Researcher: The target is an isochorismatase-like domain-containing protein from Victivallales.

Target sequence: MFRFPTPDNATFVMIDMQQKLLPAMHNSDAVLARMGLLVDGLNALDVPMVVTEQYPAGLGATAPELADRLPEYTPVLSKTEFSCFGAAGFEAALDLAARPVLILAGIEAHVCVQQTALDALARGFQVLLPFDGVSSRRAPEAEHALANLRGLGCGVYSVEALLFLLLRRAGHPAFKTISRLVR

Starting minibinder: SLAAGKWLLEMLRKKNKMPDPFLDRFEELVDSFTDEQLRRLFRLIQRGYNDPEIRRQIEEIFEEAERARR

This is the structural model for those sequences.
Amino acid sequence: MFRFPTPDNATFVMIDMQQKLLPAMHNSDAVLARMGLLVDGLNALDVPMVVTEQYPAGLGATAPELADRLPEYTPVLSKTEFSCFGAAGFEAALDLAARPVLILAGIEAHVCVQQTALDALARGFQVLLPFDGVSSRRAPEAEHALANLRGLGCGVYSVEALLFLLLRRAGHPAFKTISRLVR
Amino acid sequence: SLAAGKWLLEMLRKKNKMPDPFLDRFEELVDSFTDEQLRRLFRLIQRGYNDPEIRRQIEEIFEEAERARR
Repeated sequence: MFRFPTPDNATFVMIDMQQKLLPAMHNSDAVLARMGLLVDGLNALDVPMVVTEQYPAGLGATAPELADRLPEYTPVLSKTEFSCFGAAGFEAALDLAARPVLILAGIEAHVCVQQTALDALARGFQVLLPFDGVSSRRAPEAEHALANLRGLGCGVYSVEALLFLLLRRAGHPAFKTISRLVR
Repeated sequence: SLAAGKWLLEMLRKKNKMPDPFLDRFEELVDSFTDEQLRRLFRLIQRGYNDPEIRRQIEEIFEEAERARR
């Protein structure tokens, strides 16, 4: 069933935006900047967040530029499987959020992000992805993954489009904050 | 469920930013929270425990759970 995404029916999952992974990603500075905007906008809209880290002992923690913007008690879950659904505690966090829409962003688009999206779709979630909030080591991999996921029914937007979709109206209390972020 | 409540408690302990009296009270009540109460707690805690209004709403949930135990 199609669900219009709202701040009250969506959960954000930030996937593997880690210090040692990011430098190898295509367009990493831009993706990091767009992710920061996304986090700030979702905070202004009170969208709950879950963060994953792939093997952080070897690949480092979430980039400080993002970690410092997260709500203080945001779950940060470690995994060695590629899909976030294989992370201990991930399904518990989603059950506590109790939201039918997932916004998925991060790296790598064709590995952890794609496999998480597939698992989410199989479980009946509606999935949204910001194309400028994902990356891979090579641009064609991210492009192919987004095209594949769009063909499977995922909604693909820019970060800006997604924030305005959630905002819906200029009269919303967060309007000025969101507008300022994206100008 | 009790499993979800225990997971949330463990997550808060790992963050190690909650006062010990808060965590002790949460643990005492963990088998008493309804699923709805746990979902409310999860959202309120993530929004910001430092906000006095958020703390007040959490206190109301704790009091509800304590009354239900009697």

Modeller: All structures and binding outcomes here are computed predictions, not measurements.

Researcher: I'm deciding whether to order the binder's F42M variant. Does it bind better or worse than the start?

Modeller: Far worse, by prediction. Phe42, in binder helix 3, rests against target Pro75, Leu96 and Ala97. With methionine, the binder has no reliable placement, suggesting that this nonpolar patch needs a broad, rigid ring.

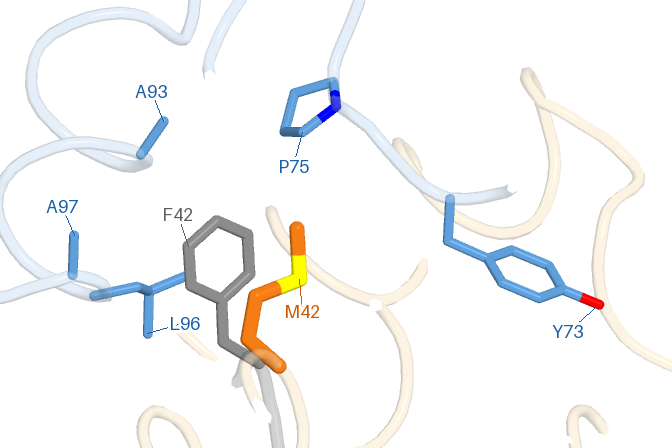
F42M laid onto the earlier pose, with the old side chain gray, the new one orange, and target residues including Pro75, Leu96 and Ala97 blue. The close-ups each come from a single predicted structure, whose polar contacts are dashed; the text follows the consensus of the predictions, so the two can differ.

Researcher: Up, down or flat: binding after L38F?

Modeller: Predicted up, making this the current lead. Either side chain only grazes target Leu96, but binder Ser1 gains a backbone hydrogen bond to target Asp95, and binder Ala4 meets target Ala92 and Asp95. The larger residue may adjust how helix 1 sits.

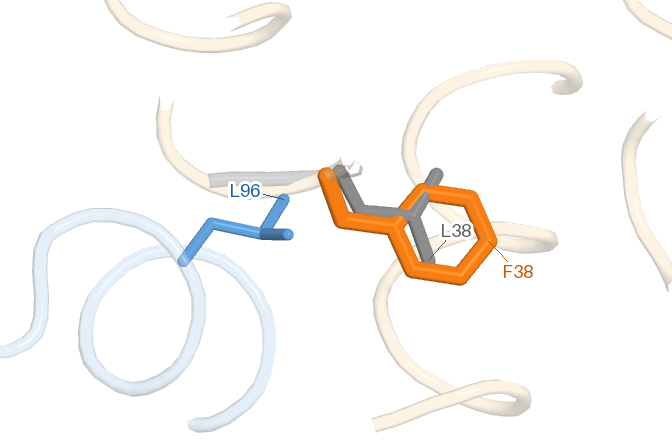
L38F beside target Leu96.

Researcher: Does R39E with Q46K reduce binding?

Modeller: Yes, predicted binding falls sharply, with no dependable pose. In the current lead, Arg39 touches target Leu96 and Ala98, while binder Gln46 hydrogen-bonds to the backbone of target Met49. Both mutations change charge, and either could be responsible.

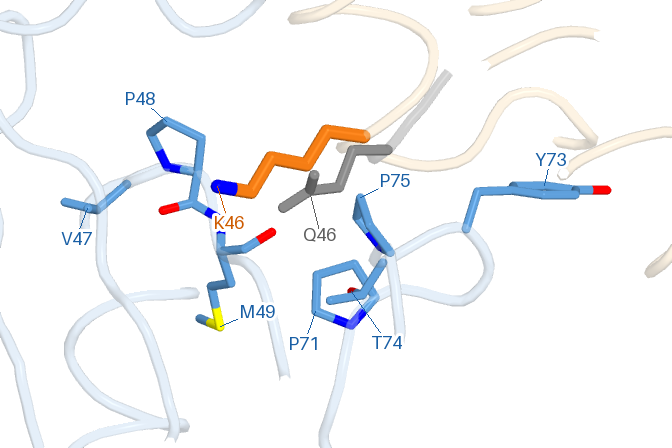
Q46K laid onto the earlier pose, near target Pro48, Met49, Pro71 and Thr74.

Researcher: Hypothetically, would L8Y make binding worse or better?

Modeller: Neither, as modelled, so it isn't kept. Tyrosine lies against target Leu96 as leucine does. Nearby changes may cancel out: target Pro75, for instance, loses binder Trp7 but gains binder Met11.

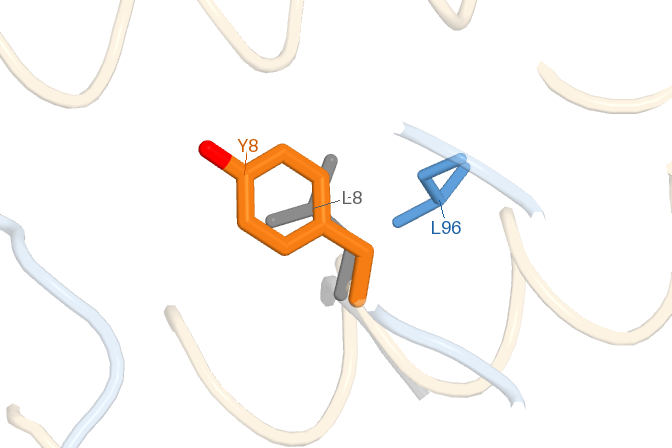
L8Y beside target Leu96.

Researcher: Is the variant with K17Y and Y49F worse than the current lead?

Modeller: Yes, it is predicted to be worse. Both new loop residues contact target Tyr73, but position 17 leaves target Glu72, and binder Lys15 loses target Tyr73 and its hydrogen bond to target Thr74's backbone. Those losses may outweigh the gains.

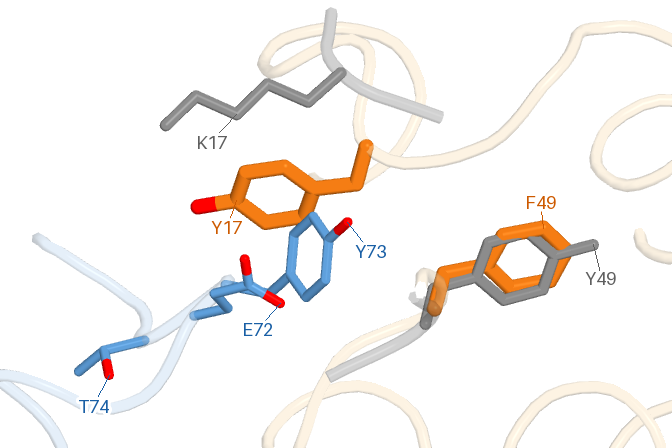
K17Y and Y49F with target Glu72, Tyr73 and Thr74.

Researcher: Before I order M11F with R39K, does it bind better or worse?

Modeller: Expect about the same, so the current lead stays. Binder Phe11 sits more fully against target Tyr73 and Pro75, without evident benefit. Binder Lys39, long and positive like arginine, preserves the contacts with target Leu96 and Ala98.

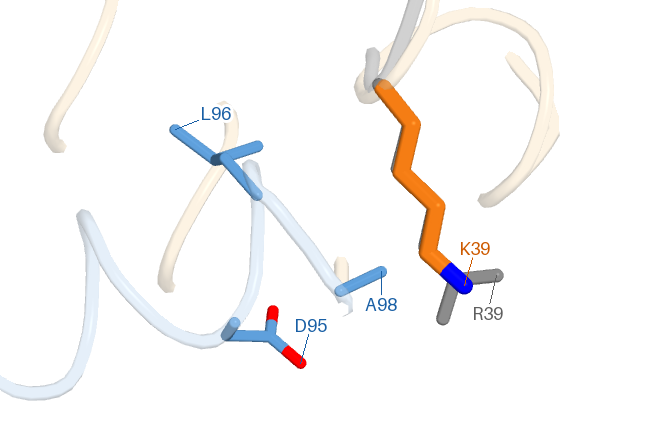
R39K with target Asp95, Leu96 and Ala98.

Researcher: Up, down or flat after R39K, R43W and Y49P together?

Modeller: Up in the prediction, and all three enter the current lead. Binder Arg43 forms a salt bridge with target Asp46 but sits near target Arg99. Tryptophan lies against that aspartate and hydrogen-bonds to its backbone, plausibly relieving repulsion between the arginines. Binder Pro49 meets target Tyr73 more closely than tyrosine does, and binder Lys39 keeps arginine's contacts. No single mutation can take the credit.

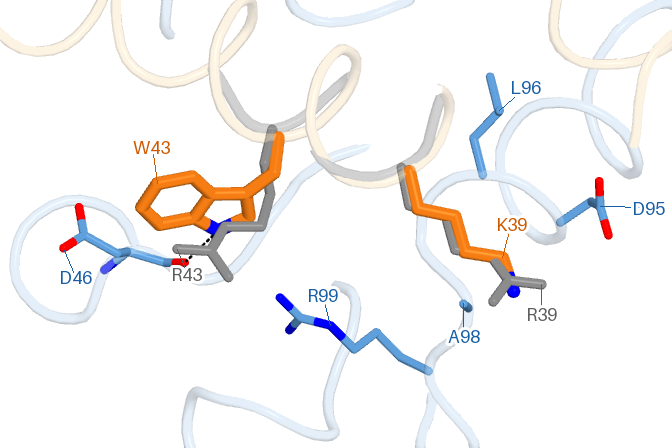
R39K and R43W near target Asp46, Leu96, Ala98 and Arg99.

Researcher: Does combining A4M, L12V and R47N reduce binding?

Modeller: Yes, the computed drop is large, and the pose becomes uncertain. Methionine may crowd alanine's place against target Ala92, Asp95 and Leu96. Valine may fall short of target Tyr73, and asparagine cannot reproduce arginine's salt bridge to target Asp46. These effects can't be separated.

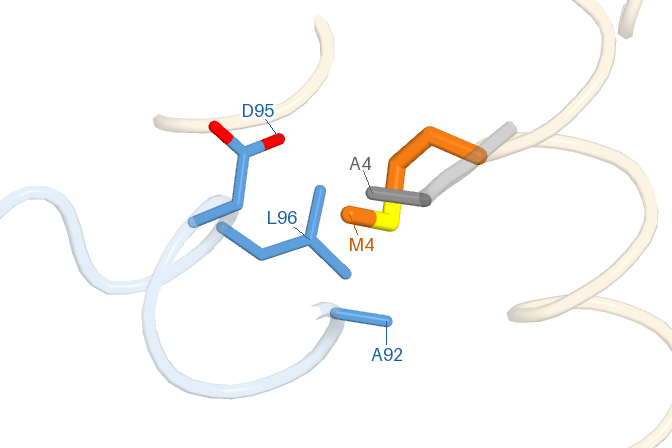
A4M laid onto the earlier pose, beside target Ala92, Asp95 and Leu96.

Researcher: Would V30L make this binder worse or better?

Modeller: Neither, by prediction, and it is left out. Neither residue at this helix 2 position touches the target consistently. Binder Ser1 and Ala4 lose contact with target Asp95, apparently at little cost.

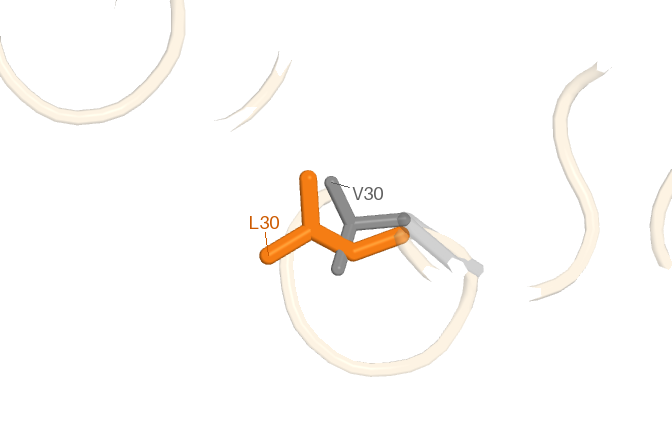
V30L, with no target residue close enough to draw.

Researcher: Is the variant carrying A4K, M11T and K39E worse?

Modeller: Yes, far worse as modelled, with no trustworthy pose. It enlarges binder Ala4, shortens the lightly engaged binder Met11, and reverses the charge beside target Leu96 and Ala98. Both variants with glutamate at 39 fare badly, but neither isolates it.

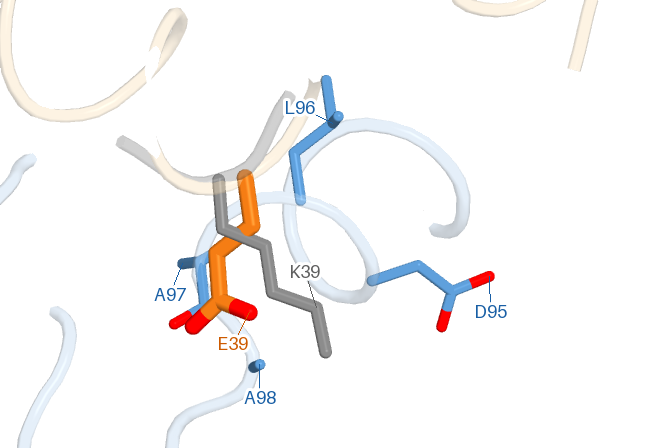
K39E near target Asp95, Leu96, Ala97 and Ala98.

Researcher: I'm considering ordering K39L with Q46M and R47K. Better or worse?

Modeller: Much worse in predicted binding, and the binder cannot be placed with confidence. Methionine lacks the amide that lets glutamine bond to target Met49's backbone. That is one possible cause, alongside the changes facing target Leu96, Ala98 and Asp46.

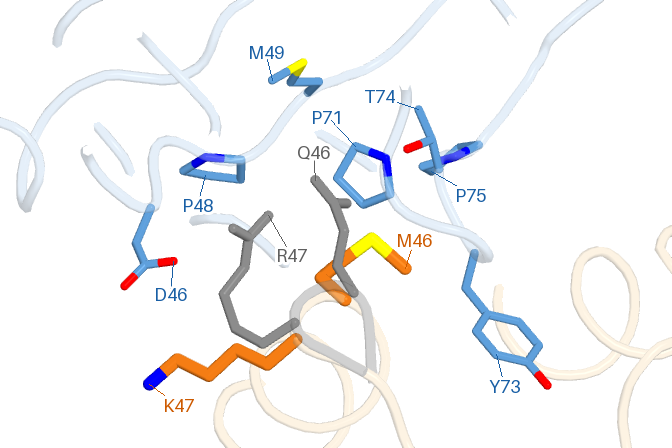
Q46M and R47K near target Asp46, Pro48 and Met49.

Researcher: Binding after K17A: up, down or flat?

Modeller: Predicted down. Alanine still touches target Tyr73 and makes a backbone hydrogen bond to it, but lysine's salt bridge with target Glu72 disappears. Reaching that acidic residue seems useful.

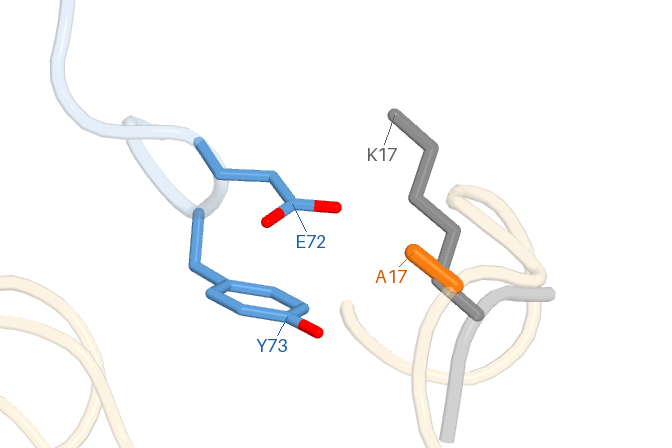
K17A beside target Glu72 and Tyr73.

Researcher: Do A4S, G5S and F42M together reduce binding?

Modeller: Yes, severely in the prediction, leaving no credible pose. F42M alone has a similar effect, so losing the ring may be enough. The serines replace small residues near target Leu96, and their contribution is unknown.

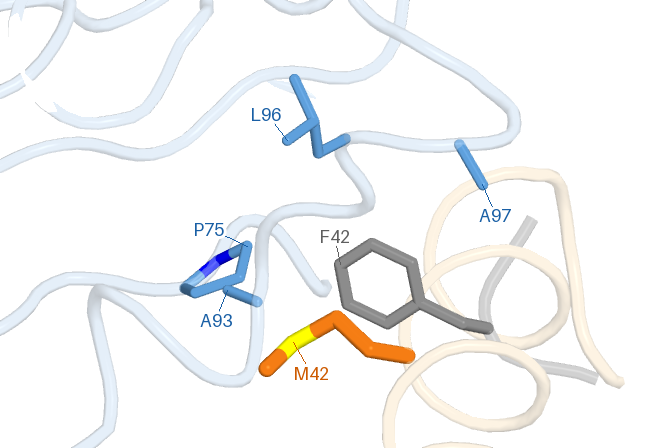
F42M with target Pro75, Ala93, Leu96 and Ala97.

Researcher: Hypothetically, would W7I be worse or better?

Modeller: Worse, as computed. Binder Trp7 spans target Pro75, Gly89, Ala92, Ala93 and Leu96. Of these, isoleucine reaches only Gly89 and Leu96, so it seems too small to cover the surface.

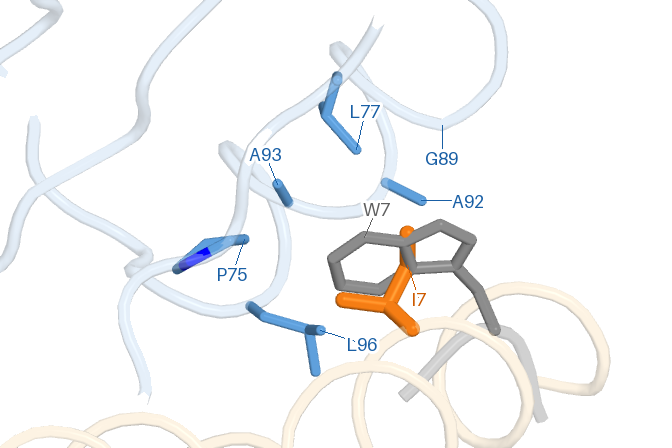
W7I near target Pro75, Gly89, Ala92, Ala93 and Leu96.

Researcher: Is L8Y with P21S worse than the current lead?

Modeller: No, it is predicted to be better, and both are kept. Binder Tyr8 stays against target Leu96, while position 21 has no lasting target contact before or after. Binder Trp7, Met11 and Phe38 gain contacts with target Leu77, Pro75 and Leu96 respectively, though binder Lys39 leaves target Leu96 and binder Gln46 leaves target Pro71. L8Y alone is neutral in an earlier design, so replacing proline may help the helices settle, but the contacts don't establish why.

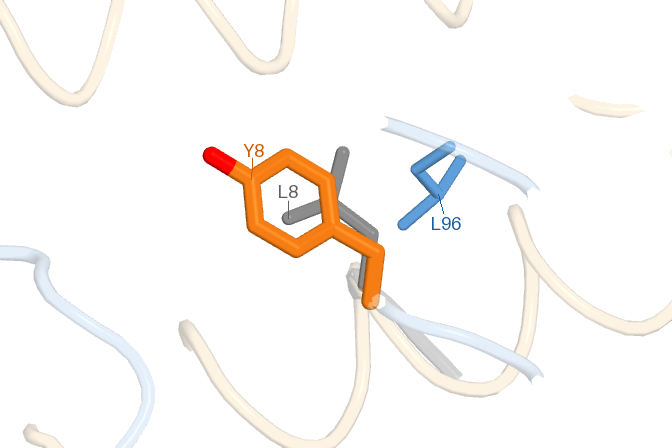
L8Y next to target Leu96.

Researcher: If I order Q46K alone, should I expect better or worse binding?

Modeller: Expect far worse. Lysine gains a salt bridge with target Asp46 but loses the hydrogen bond to target Met49's backbone. Binder Phe42 also leaves target Pro75, and binder Trp43 loses its bond to target Asp46's backbone. The new charge pair apparently cannot replace glutamine's fit.

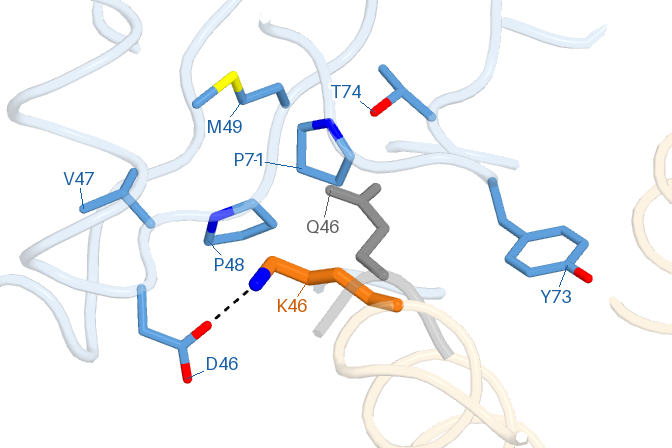
Q46K near target Asp46, Pro48 and Met49.

Researcher: Which design is best overall?

Modeller: The one carrying L8Y, P21S, L38F, R39K, R43W and Y49P. It is predicted to bind far better than the start, with a confidently modelled interface.

Final sequence: SLAAGKWYLEMLRKKNKMPDSFLDRFEELVDSFTDEQFKRLFWLIQRGPNDPEIRRQIEEIFEEAERARR

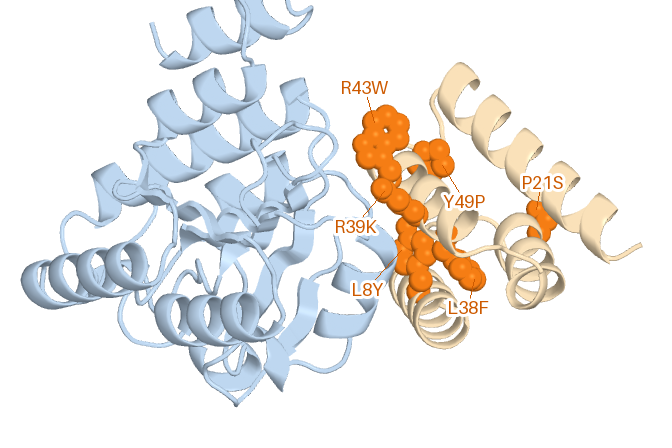
The final complex, with the target pale blue, the binder pale orange, and side chains that differ from the start as orange spheres.

Researcher: What does this target want from a binder?

Modeller: The predictions favor large aromatic side chains, binder Trp7 and Phe42, over the nonpolar surface around target Pro75 and Leu96. They also favor a neutral amide at binder position 46, bonding to target Met49's backbone, and lysine at binder position 17, reaching target Glu72. Single mutations support each of these, as well as phenylalanine at binder position 38.

Combined mutations give weaker support to a small binder residue at 4, arginine or lysine at 39, and proline at 49, with binder Trp43 and Arg47 facing target Asp46. The predictions argue against shrinking the aromatic anchors, shortening binder Lys17 or trading binder Gln46's hydrogen bond for a salt bridge, and more tentatively against bulk at 4 or negative charge at 39.